# Reading a nanobody interface on a cupin protein

An arginine, with a long stem for packing and a charged tip for hydrogen bonding, was the most distinctive residue of this site on a cupin domain-containing protein from Actinomycetota. Around it lay glycines, a leucine and several acidic residues.

Target sequence: MERWHLPSIEANGKREPRVLFSRPGCRAVLIDLNAGDELGAHRLHEHAVVEVVSGRLGLGVDGHDVECDAGTLLTFTPGETRSVRALEASRLLLLLAPWPGEGHFRDGEDADPKRMPANAAAPPLAP

Starting nanobody: DVQLVESGGGLVQPGGSLRLSCAASESISGILFLAWYRQGPGEQRELVAVIARSGTTVYADSVKGRFTISRDNAKNMVYLLMSNLRPEDTAVYYCNRSKDGPWGQGTQVTVSS

The predicted pose of the binder on its target:
Amino acid sequence: MERWHLPSIEANGKREPRVLFSRPGCRAVLIDLNAGDELGAHRLHEHAVVEVVSGRLGLGVDGHDVECDAGTLLTFTPGETRSVRALEASRLLLLLAPWPGEGHFRDGEDADPKRMPANAAAPPLAP
Amino acid sequence: DVQLVESGGGLVQPGGSLRLSCAASESISGILFLAWYRQGPGEQRELVAVIARSGTTVYADSVKGRFTISRDNAKNMVYLLMSNLRPEDTAVYYCNRSKDGPWGQGTQVTVSS
């Protein structure tokens, strides 16, 4: 068993996603955003579950955006285009399943840069 | 989709004020975020201010206390009131929903003595 306490993970001043774990079948990513930060429209190859761990932000598709705060859970189907903008400092948990999704890696192409870097990590709590 | 047209730029002295306008081709009442961006000479485009549908605003550190973003849903307008302008505020200013474009022509603001 590995465990994380998401609110207590130290903030990363970089806007880069951090991998909690990545296994065949499932990947978990932590995303910290500063107020005003924007993740542009992008497409995922996996089913995604997003939880707002802290903060307040806008999530959604064109014309149907939703303002969300801590405790909000959202799901997305593969191929849906999503965007994010933080209204204050915010933290998101992103779960992707199955990982990797069908068609995630194309011939000669690495993962979408917005899901990179794959080597950034937030380790679990000590046993 | 929604076209956003910027206007109100011009030449202004340091310390002066200017109000930029952004006219939307469709209702903005359902648009979650409207924002002003700017691109100075030789610089990348940067966020200046954001206003959410709720009225919450976010400002770049460089403009806090000097610029005010507002939206008028009844008139389909977004405004940027710029006060105490500095030479470093010289840029083409753009109104948009997100950083992903498409971008309009923008409106030039030049702060010069």

All structures and outcomes here were computed, and none was confirmed by experiment. Residues are numbered sequentially along each chain, not by an antibody scheme. Each mutant was made from, and compared with, the best binder so far, called the working design.

## 1. V50Q+A52Y

In the binder's CDR2, Val50 rested against target Arg85, while Ala52 grazed target Glu67 and Leu87. The predicted consequence was greatly weakened binding. No reliable pose emerged, but the larger side chains may have crowded the interface.

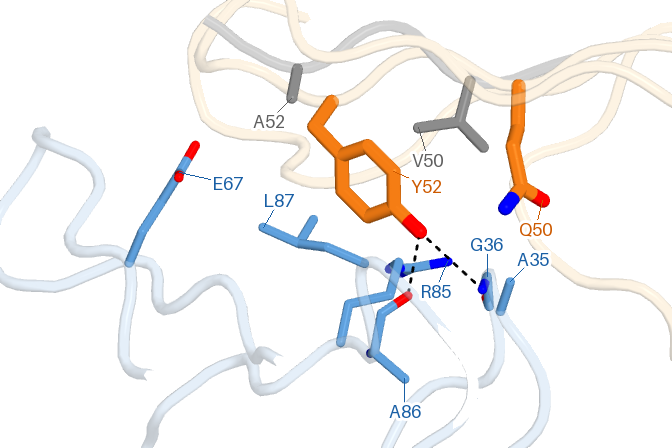
V50Q+A52Y near target Glu67, Arg85 and Leu87, with old side chains gray, new ones orange and target residues blue. Only one of the repeated predictions is pictured each time, with dashes for its possible hydrogen bonds; the discussion ignores those that don't recur across predictions.

## 2. V58A

Val58 of CDR2 lay against target Ala35, Gly36 and Leu87. Mutant V58A behaved as a poorer binder in the prediction. Its placement was uncertain; alanine was probably too short to cover this nonpolar patch.

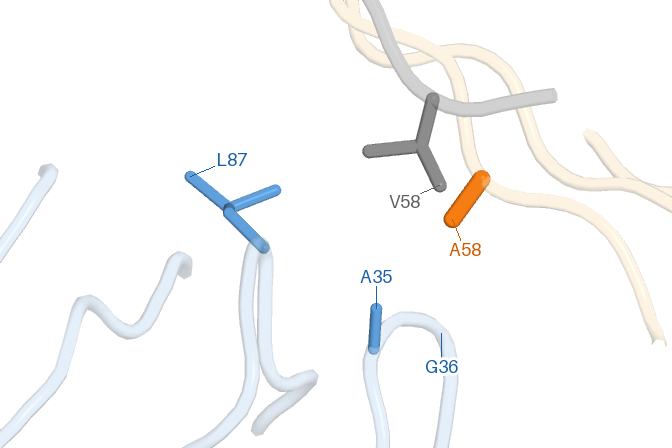
V58A beside target Ala35, Gly36 and Leu87.

## 3. F33I+S54D

Phe33 of CDR1 covered target Gly58, Arg85 and Leu87, and Ser54 of CDR2 hydrogen-bonded to target Glu67. Upon these changes, the complex was predicted to form less readily. The geometry was unresolved, but losing the ring or placing an acid beside Glu67 could have been responsible.

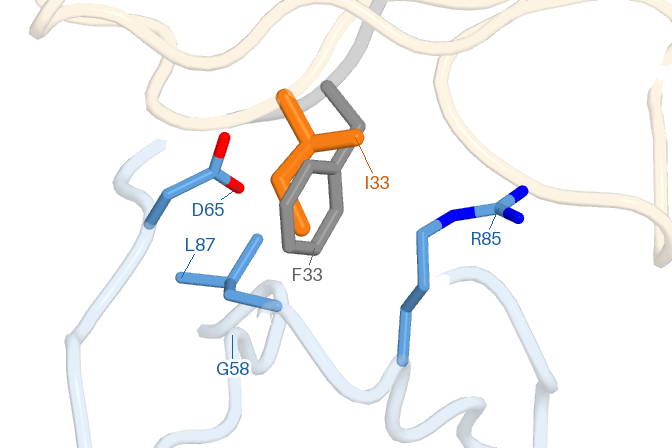
F33I near target Gly58, Arg85 and Leu87.

## 4. V50F+S98R

Binder Val50 contacted target Arg85, and Ser98 of CDR3 brushed target Glu38 and Arg85. Relative to the working design, this mutant was a much weaker predicted binder. It had no dependable pose. Crowding at position 50 was again plausible, though that change was not tested alone.

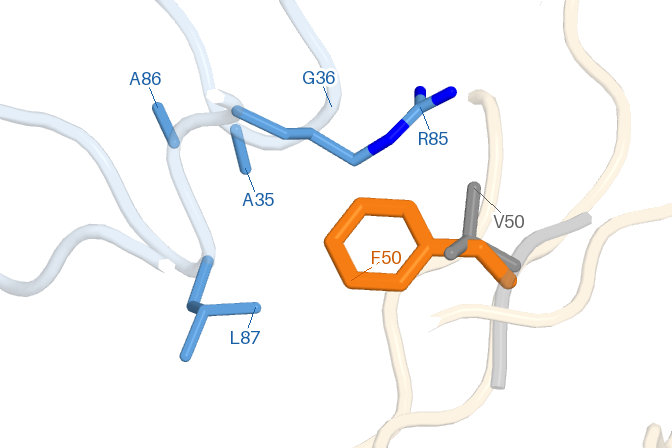
V50F near target Gly36, Arg85 and Leu87.

## 5. T56P+S98W

Thr56 of CDR2 hydrogen-bonded to target Arg56 and touched target Leu87, while binder Ser98 made only glancing contact. The computed consequence was far weaker binding, with no settled pose. Proline may have distorted the loop, or tryptophan may have been too bulky.

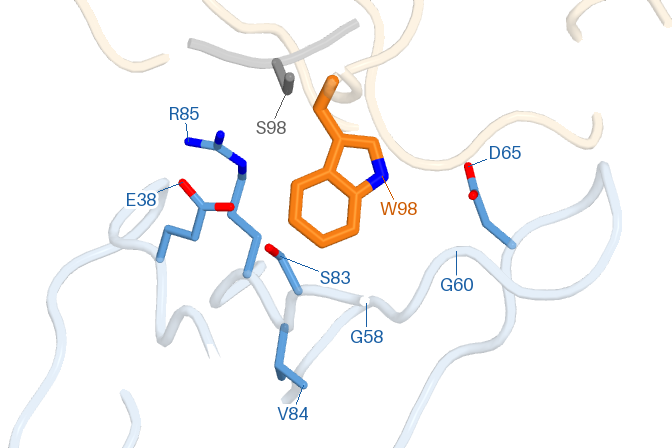
S98W near target Glu38, Ser83 and Arg85.

## 6. L32K+K99R

Leu32 of CDR1 leaned on target Gly58, Asp65 and Glu67. Lys99 of CDR3 met target Glu38 through packing and a backbone hydrogen bond. The mutant was modelled as a severely compromised binder and could not be placed reliably. Nearby acids apparently did not guarantee that lysine could replace a hydrophobic residue, although the arginine could also have hurt.

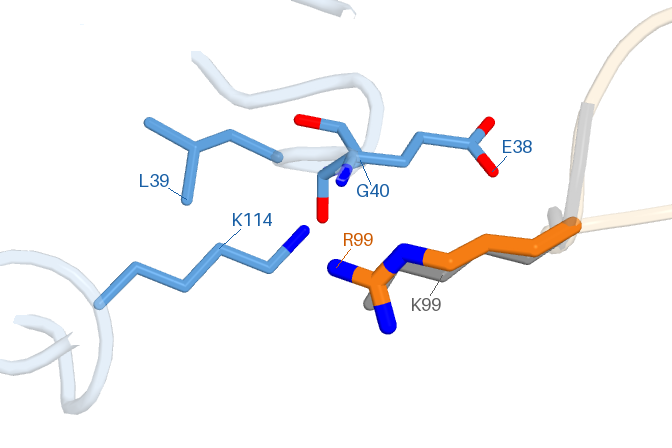
K99R laid onto the earlier pose, near target Glu38 and Gly40.

## 7. F33V+S54D

Binder Phe33 still spanned target Gly58, Arg85 and Leu87, with binder Ser54 bonded to target Glu67. With both replaced, the complex was expected to form less readily. No trustworthy structure resulted. As in mutant 3, loss of the ring could not be separated from possible charge repulsion.

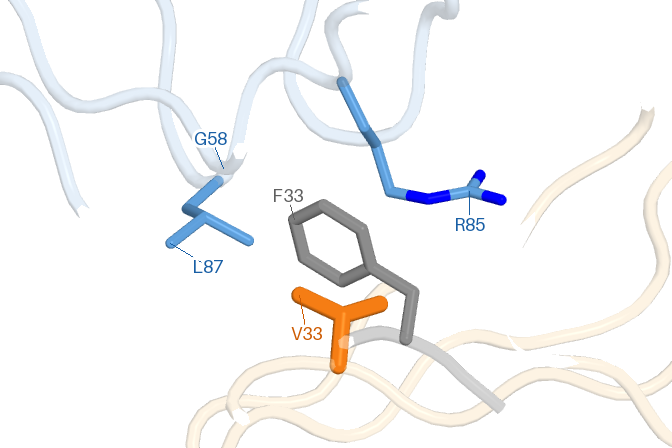
F33V beside target Gly58, Arg85 and Leu87.

## 8. V58N

This change returned to binder Val58, on target Ala35, Gly36 and Leu87. The mutant was a far weaker predicted binder than the working design, and its pose was unclear. Together with V58A, this suggested that the patch needed both sufficient bulk and a nonpolar surface.

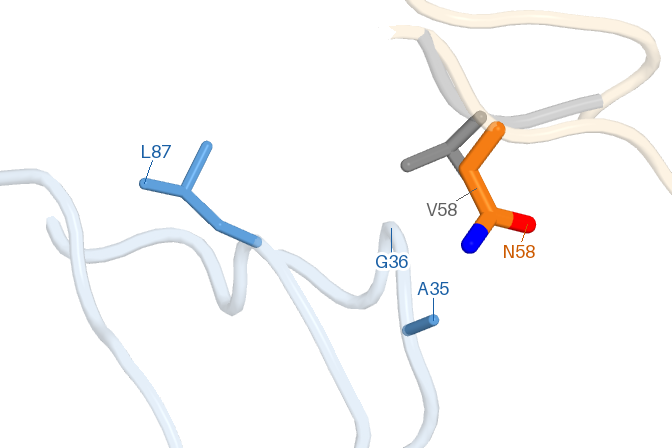
V58N beside target Ala35, Gly36 and Leu87.

## 9. L32M+S98R

Binder Leu32 sat on target Gly58, Asp65 and Glu67, while binder Ser98 skimmed target Glu38 and Arg85. The predicted consequence was strengthened binding, and this became the working design.

The pose shifted. Met32 lay against target Leu59, Asp65 and Ser83, whereas Arg98 made little contact. Binder Phe33 exchanged target Leu87 for Ser83 and Val84, and binder Arg53 reached target Asp65. Hydrogen bonds from binder Tyr37 to target Glu38 and from binder Thr56 to target Arg56 were lost. Flexible methionine may have allowed a better overall fit, but neither change was isolated.

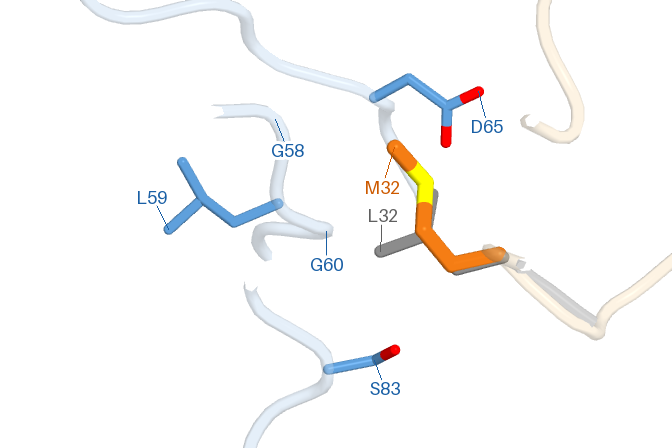
L32M near target Leu59, Asp65 and Ser83, with the old binder laid onto the new pose.

## 10. K99E

Binder Lys99 made a backbone hydrogen bond to target Glu38. Mutant K99E behaved as an improved binder in the calculation and was carried forward.

Glu99 kept that bond, packed against Glu38 and formed a salt bridge with target Arg15. Binder Val50 also gained contact with target Gly36. The bridge presumably outweighed repulsion from target Asp37 and Glu38: one well-placed partner can matter more than the surrounding charge.

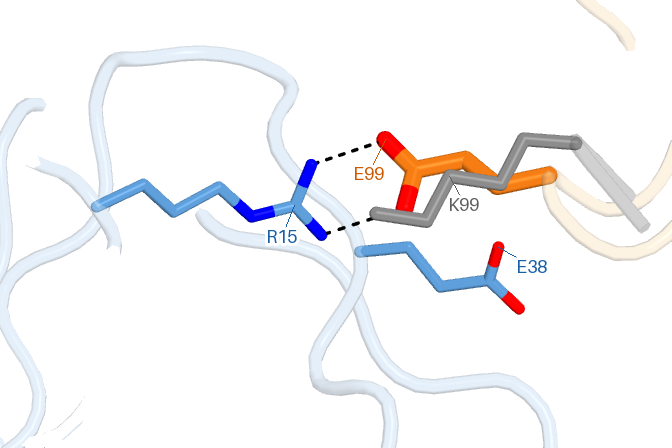
K99E with target Arg15 and Glu38.

## 11. R53Y+E99K

Arg53 of CDR2 formed a salt bridge with target Asp65, as binder Glu99 did with target Arg15. Upon these changes, the modelled complex formed less readily. Tyr53 still touched Asp65 and Lys99 kept the backbone bond to target Glu38, but both bridges vanished. New contacts from binder Met32 to target Gly60 and binder Ser54 to Asp65 apparently could not compensate.

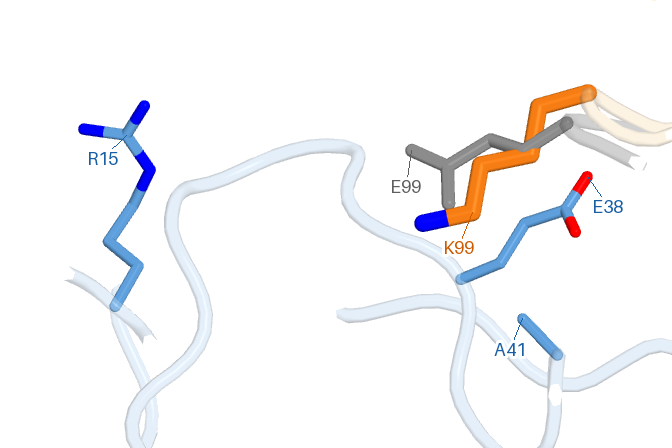
E99K with target Arg15, Glu38 and Ala41.

## 12. M32R+V58W

Binder Met32 contacted target Leu59 and Asp65, and binder Val58 covered target Ala35, Gly36 and Leu87. Against the working design, this mutant was predicted to bind far more weakly. No convincing pose was found. Charge at position 32 or excess bulk at 58 may have disrupted packing.

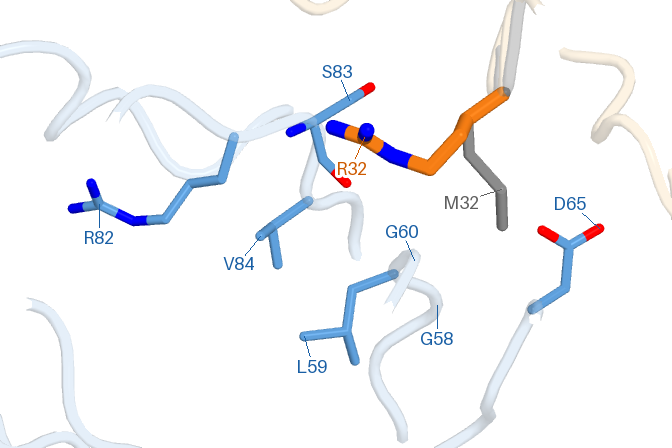
M32R laid onto the earlier pose, near target Leu59, Asp65 and Ser83.

## 13. F33N

Binder Phe33 now lay across target Gly58, Ser83, Val84 and Arg85. The computed consequence of F33N was a large loss of binding, without a dependable structure. A flat ring can cover exposed glycine backbone and an arginine's stem, which small, polar asparagine probably could not.

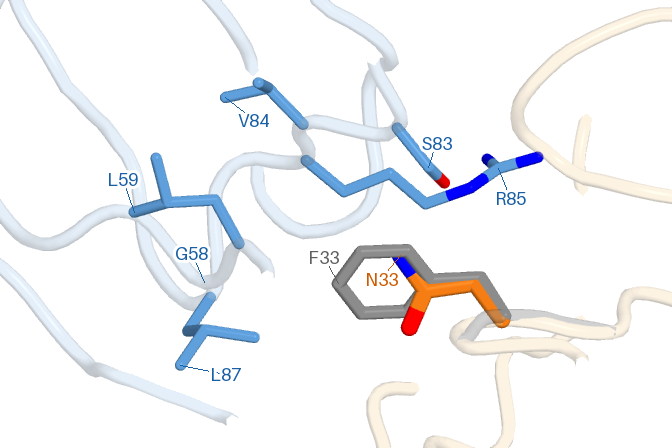
F33N laid onto the earlier pose, near target Gly58, Ser83, Val84 and Arg85.

## 14. F33Q+R98L

Binder Phe33 occupied the same patch, and binder Arg98 by now touched target His42. The mutant behaved as a much poorer predicted binder, of uncertain orientation. Glutamine likely shared asparagine's shortcomings, though losing Arg98 may have contributed.

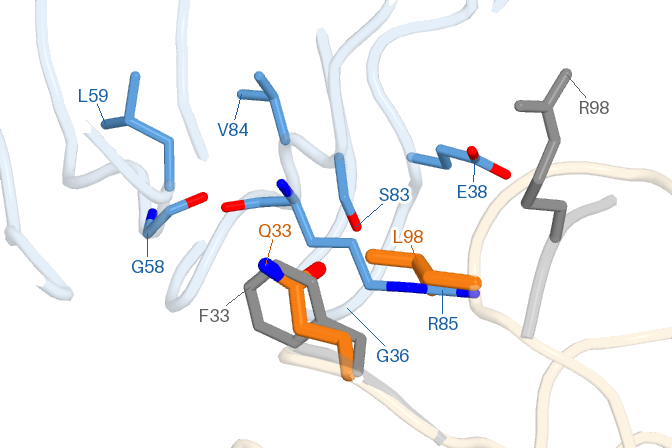
F33Q+R98L laid onto the earlier pose, near target Glu38, Gly58 and Arg85.

## 15. F33L+T56S

Binder Phe33 rested on target Gly58 and Ser83 through Arg85, while binder Thr56 only grazed target Glu67 and Leu87. Upon these changes, the complex was predicted to form far less readily. No clear pose explained why. Hydrophobicity alone may not have replaced the ring, although the serine could also have mattered.

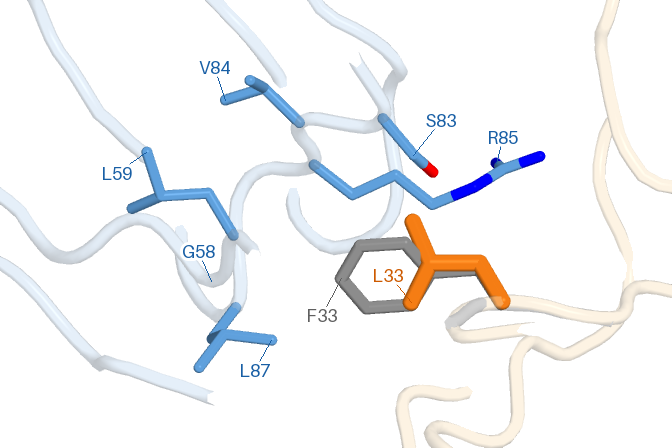
F33L laid onto the earlier pose, near target Gly58, Val84 and Arg85.

## 16. A52M+S54K

In CDR2, Ala52 had no consistent target contact, and Ser54 scarcely reached target Asp65. This mutant was a stronger predicted binder than the working design and replaced it.

Met52 settled against target Gly58 and Asp65. Lys54 packed against target Asp65 and Glu67, making a backbone hydrogen bond to the former and a salt bridge with the latter. Added packing, complementary charge or both could explain the gain.

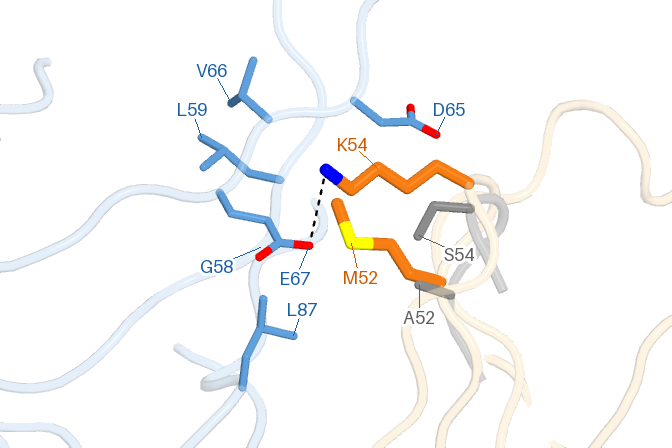
A52M+S54K with target Gly58, Asp65 and Glu67.

## What the target wants from a binder

The best design carried L32M+A52M+S54K+S98R+K99E. Its interface was modelled with confidence, and its predicted binding was far better than at the start.

Final sequence: DVQLVESGGGLVQPGGSLRLSCAASESISGIMFLAWYRQGPGEQRELVAVIMRKGTTVYADSVKGRFTISRDNAKNMVYLLMSNLRPEDTAVYYCNRREDGPWGQGTQVTVSS

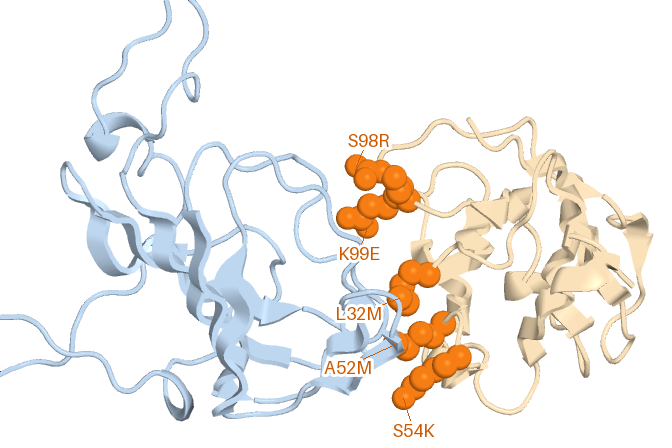
The final complex, with the target pale blue, the binder pale orange and side chains differing from the start as orange spheres.

The predictions favored an aromatic ring at binder position 33, over target Gly58 and Arg85, and a medium-sized nonpolar residue at 58, against target Ala35, Gly36 and Leu87. Binder Val50 and framework Tyr37 also held Arg85, while methionines at 32 and 52 added packing near target Asp65.

Around this core, they favored individually matched charges: binder Arg53 with target Asp65, binder Lys54 with target Glu67, and binder Glu99 with target Arg15. Only the last pairing was tested by a single change.

The predictions most directly disfavored a small polar residue at binder position 33 and a smaller or polar one at 58. Paired changes also cautioned against aliphatic residues at 33, larger residues at 50, positive charge at 32 and an acid at 54.